# Substitutions in an antibody Fv against a ubiquitin-like protein

The target is a ubiquitin-like domain-containing protein from Saccharomycetales.

Target sequence: MQLNLKSLTGANIKIEVEPKDTPADIKEMVQQKEGIPPEQQKLIWDGKQMDDNKTIEEYKISAGATLHLVLALRGGC

Starting Fv, numbered sequentially along each chain: VH: EVKLVESGGGLVQPGGSLSLSCAASGFKLHIAAMTWVRQPPGKALEWLALIDDKQDGETTEYSASVKGRFTISRDNSQSILYLQMNALRAEDSATYYCTRQRQKDRFIDYWGQGTTLTVSS VL: DIQMTQSPASLSVSVGETVTITCRATKNIYKDLAWYQQKQGRSPQLLVYAASRLGDGVPSRFSGSGSGTQFSLRINSLQSEDFGNYYCQHTLYPPYTFGGGTKLEIK

Computed backbone of the complex, before any changes:
Amino acid sequence: MQLNLKSLTGANIKIEVEPKDTPADIKEMVQQKEGIPPEQQKLIWDGKQMDDNKTIEEYKISAGATLHLVLALRGGC
Amino acid sequence: EVKLVESGGGLVQPGGSLSLSCAASGFKLHIAAMTWVRQPPGKALEWLALIDDKQDGETTEYSASVKGRFTISRDNSQSILYLQMNALRAEDSATYYCTRQRQKDRFIDYWGQGTTLTVSS
Amino acid sequence: DIQMTQSPASLSVSVGETVTITCRATKNIYKDLAWYQQKQGRSPQLLVYAASRLGDGVPSRFSGSGSGTQFSLRINSLQSEDFGNYYCQHTLYPPYTFGGGTKLEIK
Repeated sequence: MQLNLKSLTGANIKIEVEPKDTPADIKEMVQQKEGIPPEQQKLIWDGKQMDDNKTIEEYKISAGATLHLVLALRGGC
Repeated sequence: EVKLVESGGGLVQPGGSLSLSCAASGFKLHIAAMTWVRQPPGKALEWLALIDDKQDGETTEYSASVKGRFTISRDNSQSILYLQMNALRAEDSATYYCTRQRQKDRFIDYWGQGTTLTVSS
Repeated sequence: DIQMTQSPASLSVSVGETVTITCRATKNIYKDLAWYQQKQGRSPQLLVYAASRLGDGVPSRFSGSGSGTQFSLRINSLQSEDFGNYYCQHTLYPPYTFGGGTKLEIK
């Protein structure tokens, strides 16, 4: 099923996901297509940060839905 | 941890056929572009074939040396990449590597350990 | 198709020396070039992509440069683990051809 990733800069990225895909898998898709490391990505659904281990089907996300992608520079150590 | 493990190599007579498999783990296979690269003993690397990710329609590309004889395919649910090799020739003798290609910048970020094909003359 | 010519074919050098390996493309490939290292008996590994960007975990003594049709891999202060084979590959469009390789041997 196709989903939309929308960033704060207004960029819209279309991704094709499987029901058993996780936010970790989506972050890897973004790395594959855009080169952004997963550790710099935060995915938001229904106003909350998504759990990397919970599947798209567990979130009950439908085709055409929009997830919000926040790009965070973690300077933390 | 990303791992690619090839299998199915062996000894084949000229004109024969063989199918290679590559078990992928540490990522969902459908998100990636995958390639096969070979290396004859003591020789340079040779790019052979590509299958793109599922979103880009899993389109395939082949080198001229194998086009029409080799077929790249995959089973995303089982996380296995395949190379079907037909009409084998002595010059097809090589170590065959399963690789993952990063779509951004199109470099190979992971290589398998390789499986060896020998086509006896 | 785009052909890649790599030179030298082999090189004998000592630990601590600096070497440069070159790669030439038959067409403008912009910065779409990768370098790989293959130690004897092992699979290749990424060193450089996009002509000059280091792969993850690659020591800073490696550097790539070039654009268009002429590219270089520089290895500063060679270590004993750096001996082996080096390959360039263009990454512009299929077929993604490799150079013929450079064998780096201890003197």

None of these antibodies has been made or assayed, so all structures and effects on binding are predictions.

## Heavy-chain Q55W/Q103N

With the starting Fv as the baseline, what follows from tryptophan in CDR-H2 and asparagine in CDR-H3?

The modelled interface deteriorates sharply. Heavy-chain Gln55 normally hydrogen-bonds to the backbone of target Lys14 and Glu16 and rests against Ile15 and Glu16, along a strand. Heavy-chain Gln103 lies against the target's helical Gln32 and hydrogen-bonds to Lys33. The mutant cannot be placed reliably, perhaps because tryptophan is too bulky or asparagine too short.

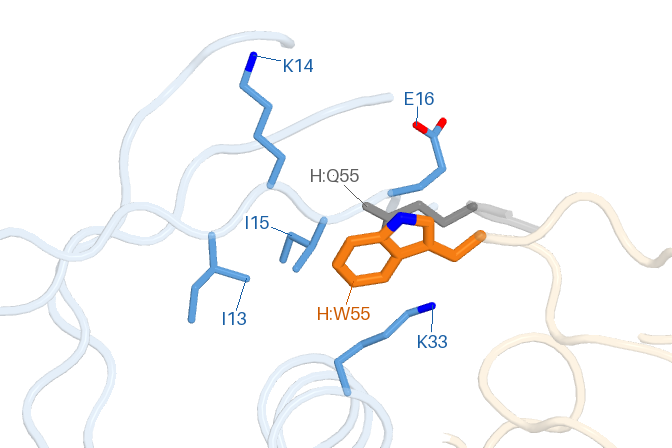
Heavy-chain Q55W beside target Lys14, Ile15 and Glu16, with the old side chain gray, the new one orange and target residues blue. Only one of the repeated predictions is pictured each time, with dashes for its possible hydrogen bonds; the description keeps to bonds found in a majority of the models.

## Heavy-chain D56Q/R100G

What happens when CDR-H2 and CDR-H3 each give up a charge?

Again the modelled interface deteriorates greatly. In the baseline, heavy-chain Asp56 and Arg100 form salt bridges with target Lys33 and Glu28, respectively. Neither glutamine nor glycine can do that, which may be why no dependable binding arrangement emerges.

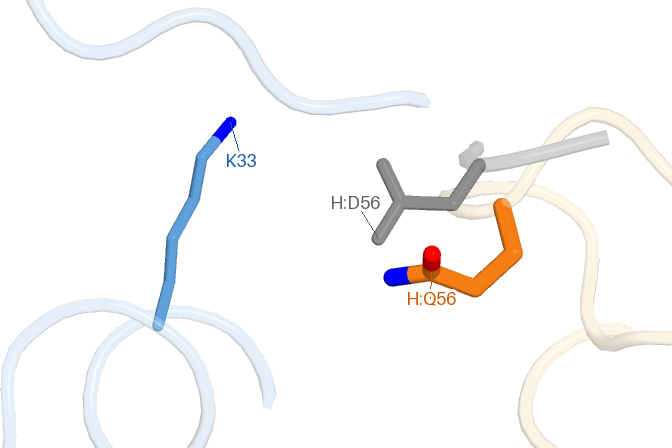
Heavy-chain D56Q with target Lys33.

## Heavy-chain K104R

Can arginine stand in for this CDR-H3 lysine?

The substitution makes the modelled interface deteriorate. Heavy-chain Lys104 makes a backbone-to-backbone hydrogen bond with target Gln32 and lies over Glu34 and Gly35, where the helix ends. The mutant's position is uncertain. Since the charge is preserved, arginine's broader tip is a plausible cause.

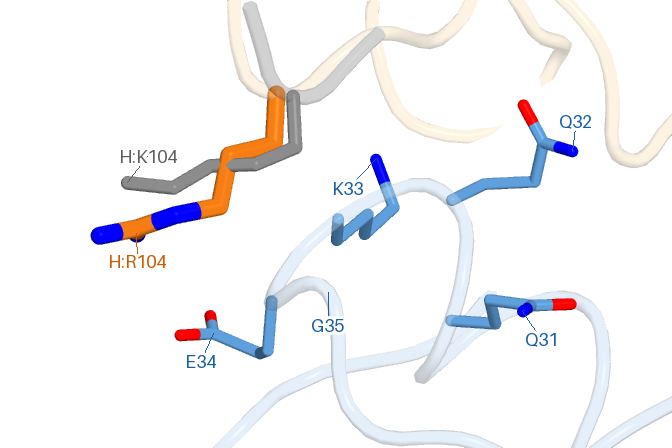
Heavy-chain K104R alongside target Gln32, Glu34 and Gly35.

## Heavy-chain R100L/Q103Y

How does CDR-H3 fare with leucine and tyrosine?

A large deterioration of the modelled interface follows. Leucine cannot reproduce the salt bridge from heavy-chain Arg100 to target Glu28, and tyrosine puts a rigid ring where heavy-chain Gln103 meets target Gln32 and Lys33. Either could account for the lack of a credible pose.

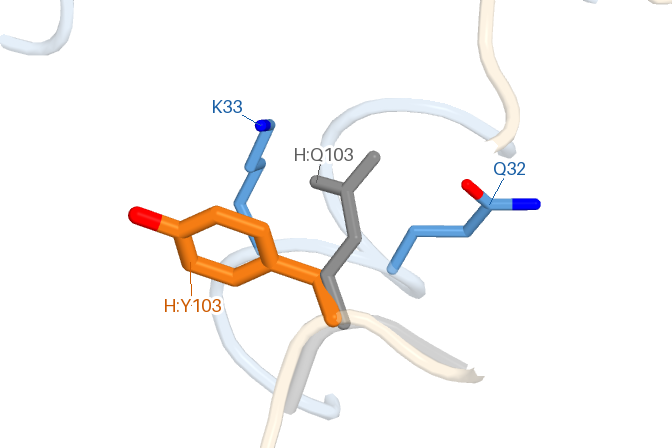
Heavy-chain Q103Y near target Gln32 and Lys33.

## Heavy-chain R102E/D109E

What do two glutamates in CDR-H3 do?

The modelled interface deteriorates, leaving no trustworthy pose. In the baseline, heavy-chain Arg102 rests on target Gln31 and Gln32, while heavy-chain Asp109 only grazes Gln32. One substitution reverses a charge near a helix carrying several acids, and the other lengthens a side chain. This mutant alone cannot separate their effects.

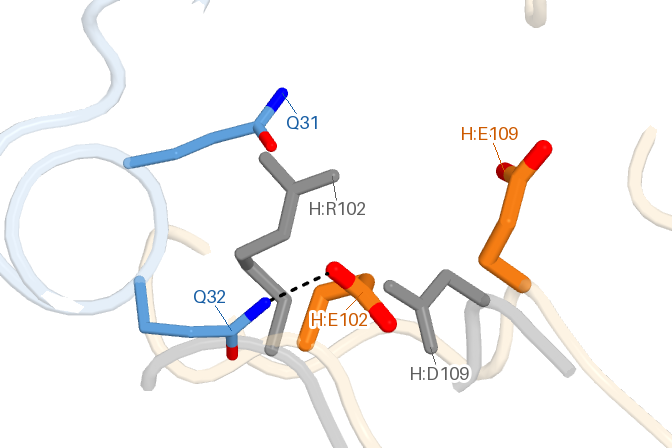
Heavy-chain R102E/D109E with target Gln31 and Gln32.

## Heavy-chain D53E/Q103W

What comes of enlarging side chains in CDR-H2 and CDR-H3?

The modelled interface deteriorates severely, and the mutant's placement is unresolved. Heavy-chain Asp53 forms a salt bridge with target Lys33, which heavy-chain Gln103 also contacts. Glutamate keeps the charge but may displace it, while tryptophan may crowd the helix.

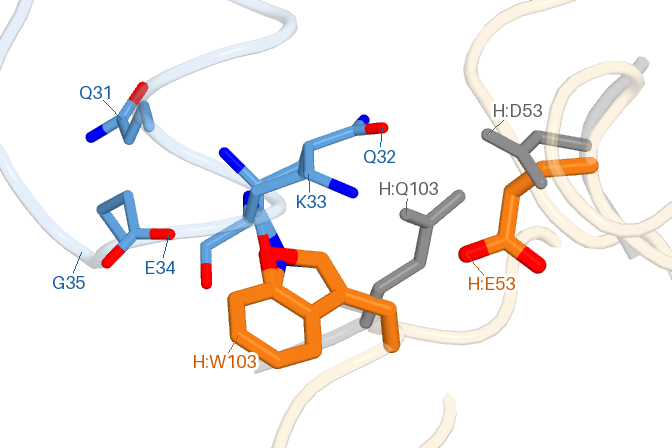
Heavy-chain D53E/Q103W around target Gln32 and Lys33.

## Heavy-chain D109E

How does this CDR-H3 substitution behave alone?

The modelled interface improves, and the mutant becomes the baseline. Where aspartate only brushed target Gln32, glutamate, one methylene longer, hydrogen-bonds to it. That apparently outweighs its closeness to the like charge of target Glu28. The result also points to R102E as the harmful member of the earlier pair.

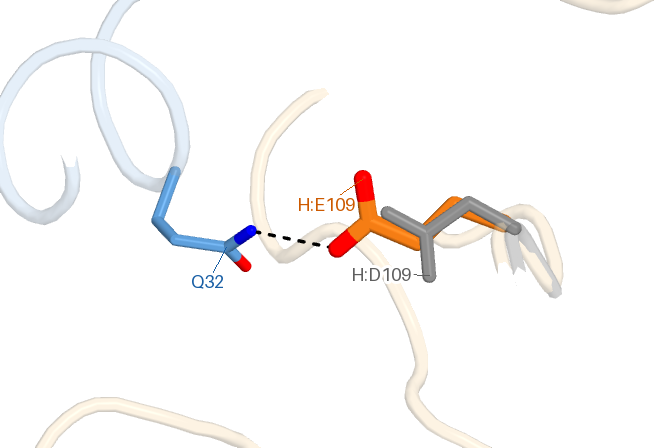
Heavy-chain D109E with target Gln32.

## Heavy-chain D53L/R100H

What if leucine enters CDR-H2 and histidine enters CDR-H3?

The modelled interface deteriorates markedly. Leucine has no charge to continue heavy-chain Asp53's pairing with target Lys33. Histidine, shorter than arginine and mostly neutral, is an unlikely partner for target Glu28. These losses could explain why the Fv has no well-defined position.

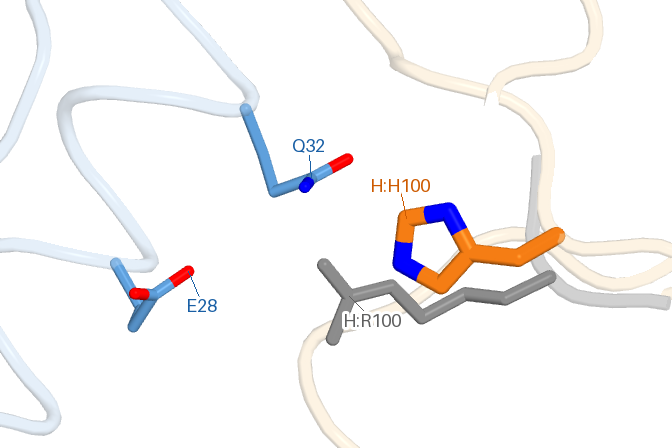
Heavy-chain R100H near target Glu28 and Gln32.

## Heavy-chain R102G

What is the effect of removing this CDR-H3 side chain?

The deterioration in the modelled interface is large, and no reliable pose remains. Glycine leaves no side chain to cover target Gln31 and Gln32, and may also loosen the loop. Heavy-chain Arg102 thus appears important even without a salt bridge.

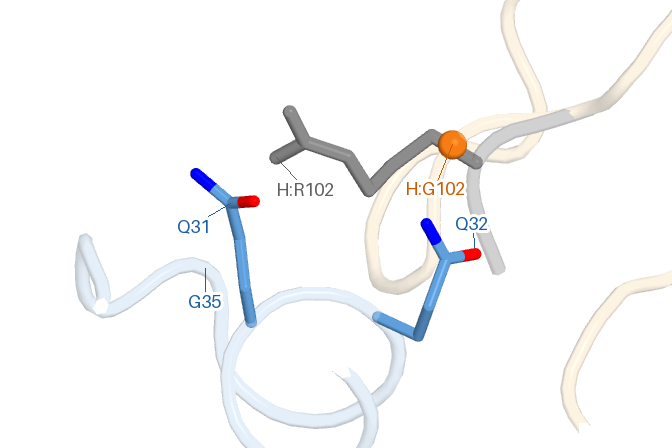
Heavy-chain R102G, overlaid on the baseline's pose, with target Gln31, Gln32 and Gly35.

## Heavy-chain H30R and light-chain Y93N

How does the Fv respond to arginine in CDR-H1 and asparagine in CDR-L3?

Together they improve the modelled interface, and both join the baseline. Heavy-chain His30 leaned on target Glu18 and hydrogen-bonded to Asp21. Arginine keeps that packing and forms salt bridges with both acids of this target loop. Light-chain position 93 has no lasting target contact before or after, so arginine is the likelier contributor, though neither substitution is isolated.

The gain comes despite losses elsewhere. Heavy-chain Lys28 gives up its hydrogen bond to the backbone of target Lys20, heavy-chain Lys54 its salt bridge to Glu18, and heavy-chain Gln103 its hydrogen bond to Lys33.

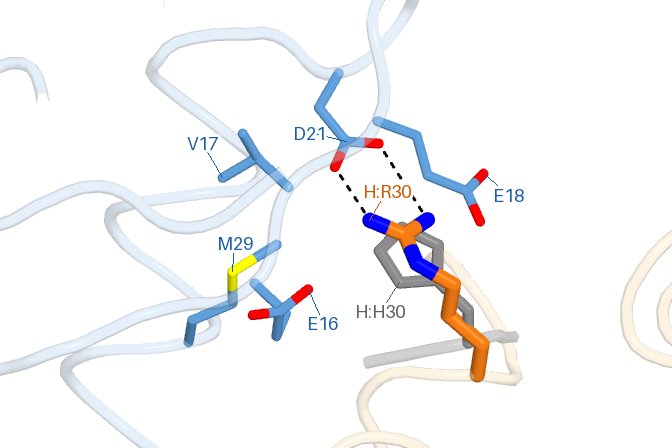
Heavy-chain H30R with target Glu18 and Asp21.

## Heavy-chain R30K

Does lysine serve equally at this CDR-H1 position?

With lysine, the modelled interface deteriorates sharply. Yet it retains the packing on target Glu18 and the salt bridges to Glu18 and Asp21, and heavy-chain Lys54 even regains its bridge to Glu18. The contacts do not explain the result. Arginine's flat, branched tip may span the acids with better geometry.

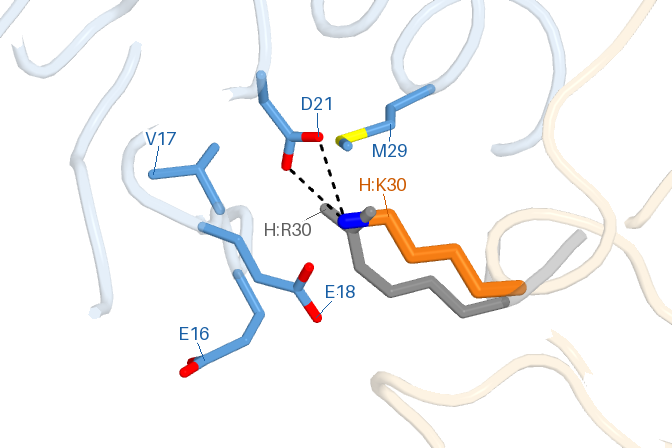
Heavy-chain R30K with target Glu18 and Asp21.

## Heavy-chain I31A/K104L

What happens with alanine in CDR-H1 and leucine in CDR-H3?

The modelled interface deteriorates greatly, with no convincing pose. Heavy-chain Ile31 sits against target Glu28 and Met29, and alanine probably leaves a gap there. Leucine removes heavy-chain Lys104's positive charge beside target Glu34 and puts a branched group near Gly35. Either substitution could be responsible.

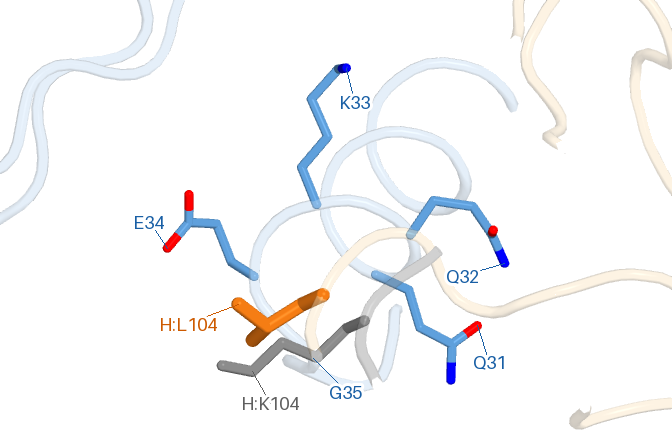
Heavy-chain K104L beside target Gln32, Glu34 and Gly35.

## Heavy-chain R100K/R102N

Can lysine and asparagine replace these CDR-H3 arginines?

This pair causes a large deterioration of the modelled interface and leaves the docking uncertain. Lysine could in principle still pair with target Glu28, though with less reach. Asparagine has much less surface to lay across target Gln31 and Gln32. Keeping the charge at heavy-chain position 100 is not enough in this combination.

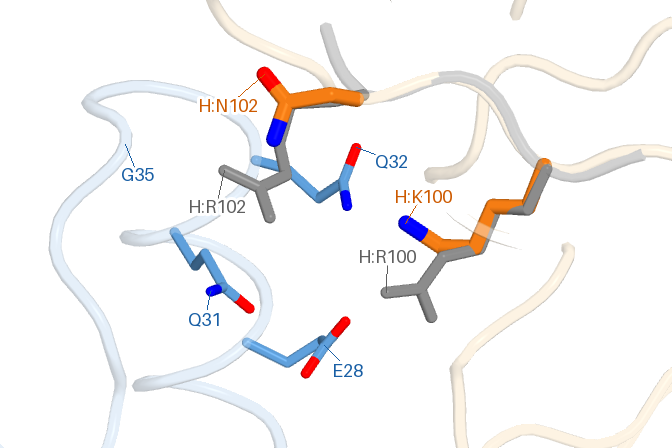
Heavy-chain R100K/R102N, overlaid on the baseline's pose, with target Glu28, Gln31 and Gln32.

## Heavy-chain R102Q

What does glutamine do at this CDR-H3 position?

The modelled interface deteriorates. Arginine's packing on target Gln31 and Gln32 gives way to hydrogen bonds with their backbone. Heavy-chain Asp56 gains a salt bridge and heavy-chain Gln103 a hydrogen bond, both to target Lys33, while heavy-chain Lys104 loses touch with target Gly35. The added polar contacts seem not to compensate for arginine's length and charge.

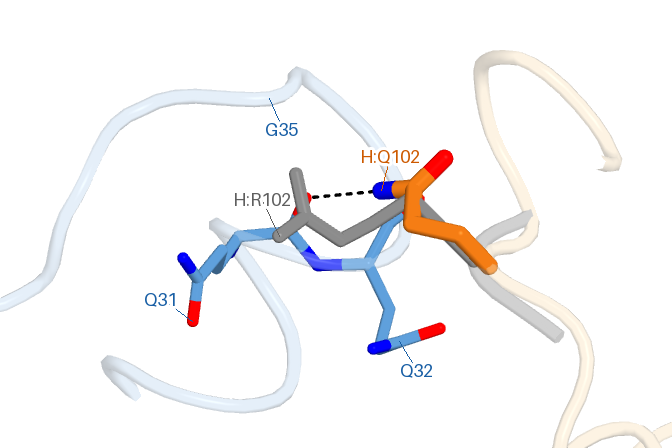
Heavy-chain R102Q with target Gln31, Gln32 and Gly35.

## Heavy-chain R100P/R102Y

How do proline and tyrosine fare in CDR-H3?

Here the modelled interface deteriorates severely, and the mutant cannot be positioned with confidence. Proline cannot form the salt bridge to target Glu28 and may distort the loop. Tyrosine offers bulk against target Gln31 and Gln32, but lacks arginine's flexibility and charge.

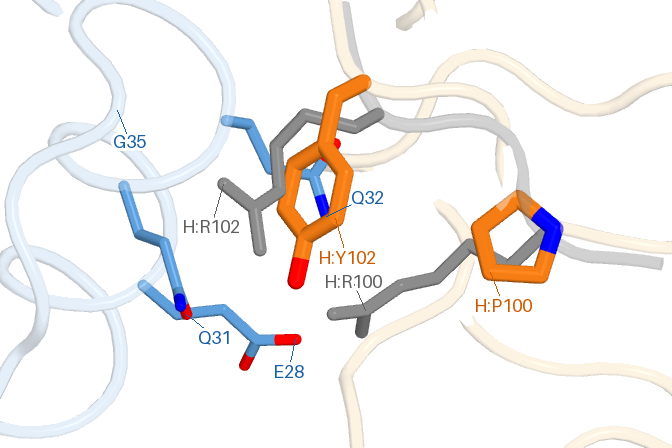
Heavy-chain R100P/R102Y near target Glu28, Gln31 and Gln32.

## Heavy-chain D52K and light-chain Y30N

What follows from a charge reversal in CDR-H2 and a smaller side chain in CDR-L1?

The modelled interface improves, so both substitutions enter the baseline. Neither position touches the target consistently, before or after, so direct contacts offer no explanation. A change in loop shape or a more positive charge facing an acidic surface is possible, but neither substitution can be credited alone.

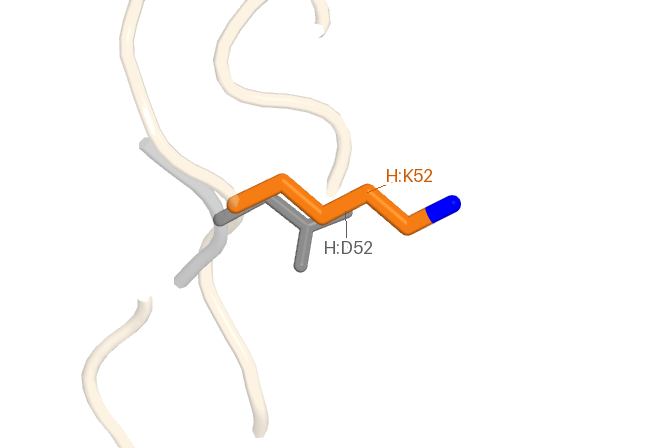
Heavy-chain D52K, with no target residue near enough to be drawn.

## Heavy-chain D53T/Q55Y

How does CDR-H2 respond to threonine and tyrosine?

This mutant's modelled interface deteriorates. Threonine loses heavy-chain Asp53's salt bridge to target Lys33 and finds no stable replacement. Tyrosine keeps only the packing on target Glu16, giving up heavy-chain Gln55's contact with Ile15 and its hydrogen bonds to the strand backbone and, in this baseline, Lys33. Heavy-chain Lys104 also shifts its packing from target Gly35 to Lys33. The lost polar contacts are the likely cost.

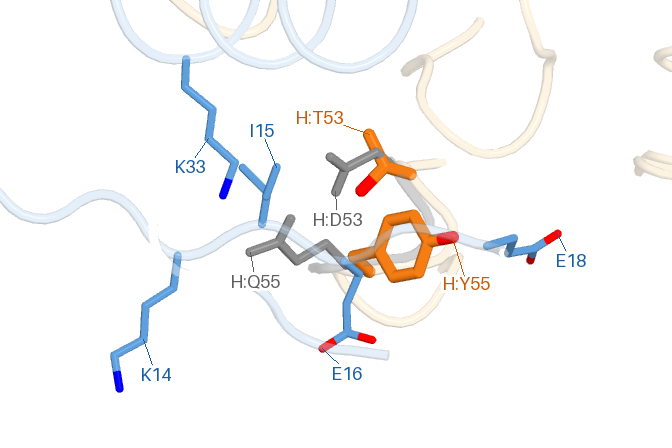
Heavy-chain D53T/Q55Y with target Lys14, Ile15, Glu16 and Lys33.

## The resulting design and what the target wants

The best design carries heavy-chain H30R/D52K/D109E and light-chain Y30N/Y93N. Its modelled interface is confidently placed and greatly improved over the start.

Final sequence: VH: EVKLVESGGGLVQPGGSLSLSCAASGFKLRIAAMTWVRQPPGKALEWLALIKDKQDGETTEYSASVKGRFTISRDNSQSILYLQMNALRAEDSATYYCTRQRQKDRFIEYWGQGTTLTVSS VL: DIQMTQSPASLSVSVGETVTITCRATKNINKDLAWYQQKQGRSPQLLVYAASRLGDGVPSRFSGSGSGTQFSLRINSLQSEDFGNYYCQHTLNPPYTFGGGTKLEIK

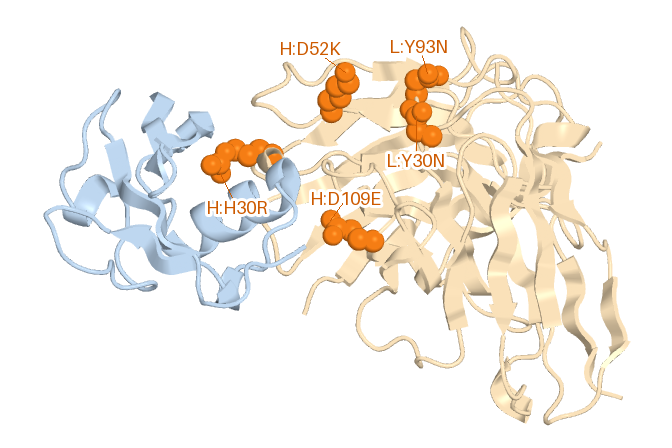
The final complex, with the target pale blue, the Fv pale orange and side chains that differ from the start as orange spheres.

The predictions favor an interface carried by the heavy chain. In CDR-H1, they favor Arg30 spanning target Glu18 and Asp21, alongside Lys28 pairing with target Asp21 and Asp25, and hydrophobic Ile31 against target Glu28 and Met29. In CDR-H2, they retain acidic Asp53 facing target Lys33 and the amide of Gln55 bonding to the target's strand backbone.

In CDR-H3, they favor long charged or polar side chains along the helix: Arg100 for target Glu28, Arg102 over Gln31 and Gln32, Gln103 and Glu109 at Gln32, and Lys104 over Glu34 and Gly35. Evidence is firmest at heavy-chain positions 30, 102, 104 and 109, each varied alone. Positions 31, 53, 55, 100 and 103 change only in pairs, and Lys28 is never varied.

The predictions disfavor shortening Arg102, removing charges that pair with the target, and putting aromatic rings at heavy-chain positions 55 or 103. They also caution against treating lysine and arginine as interchangeable, since the modelled interface deteriorates with either R30K or K104R.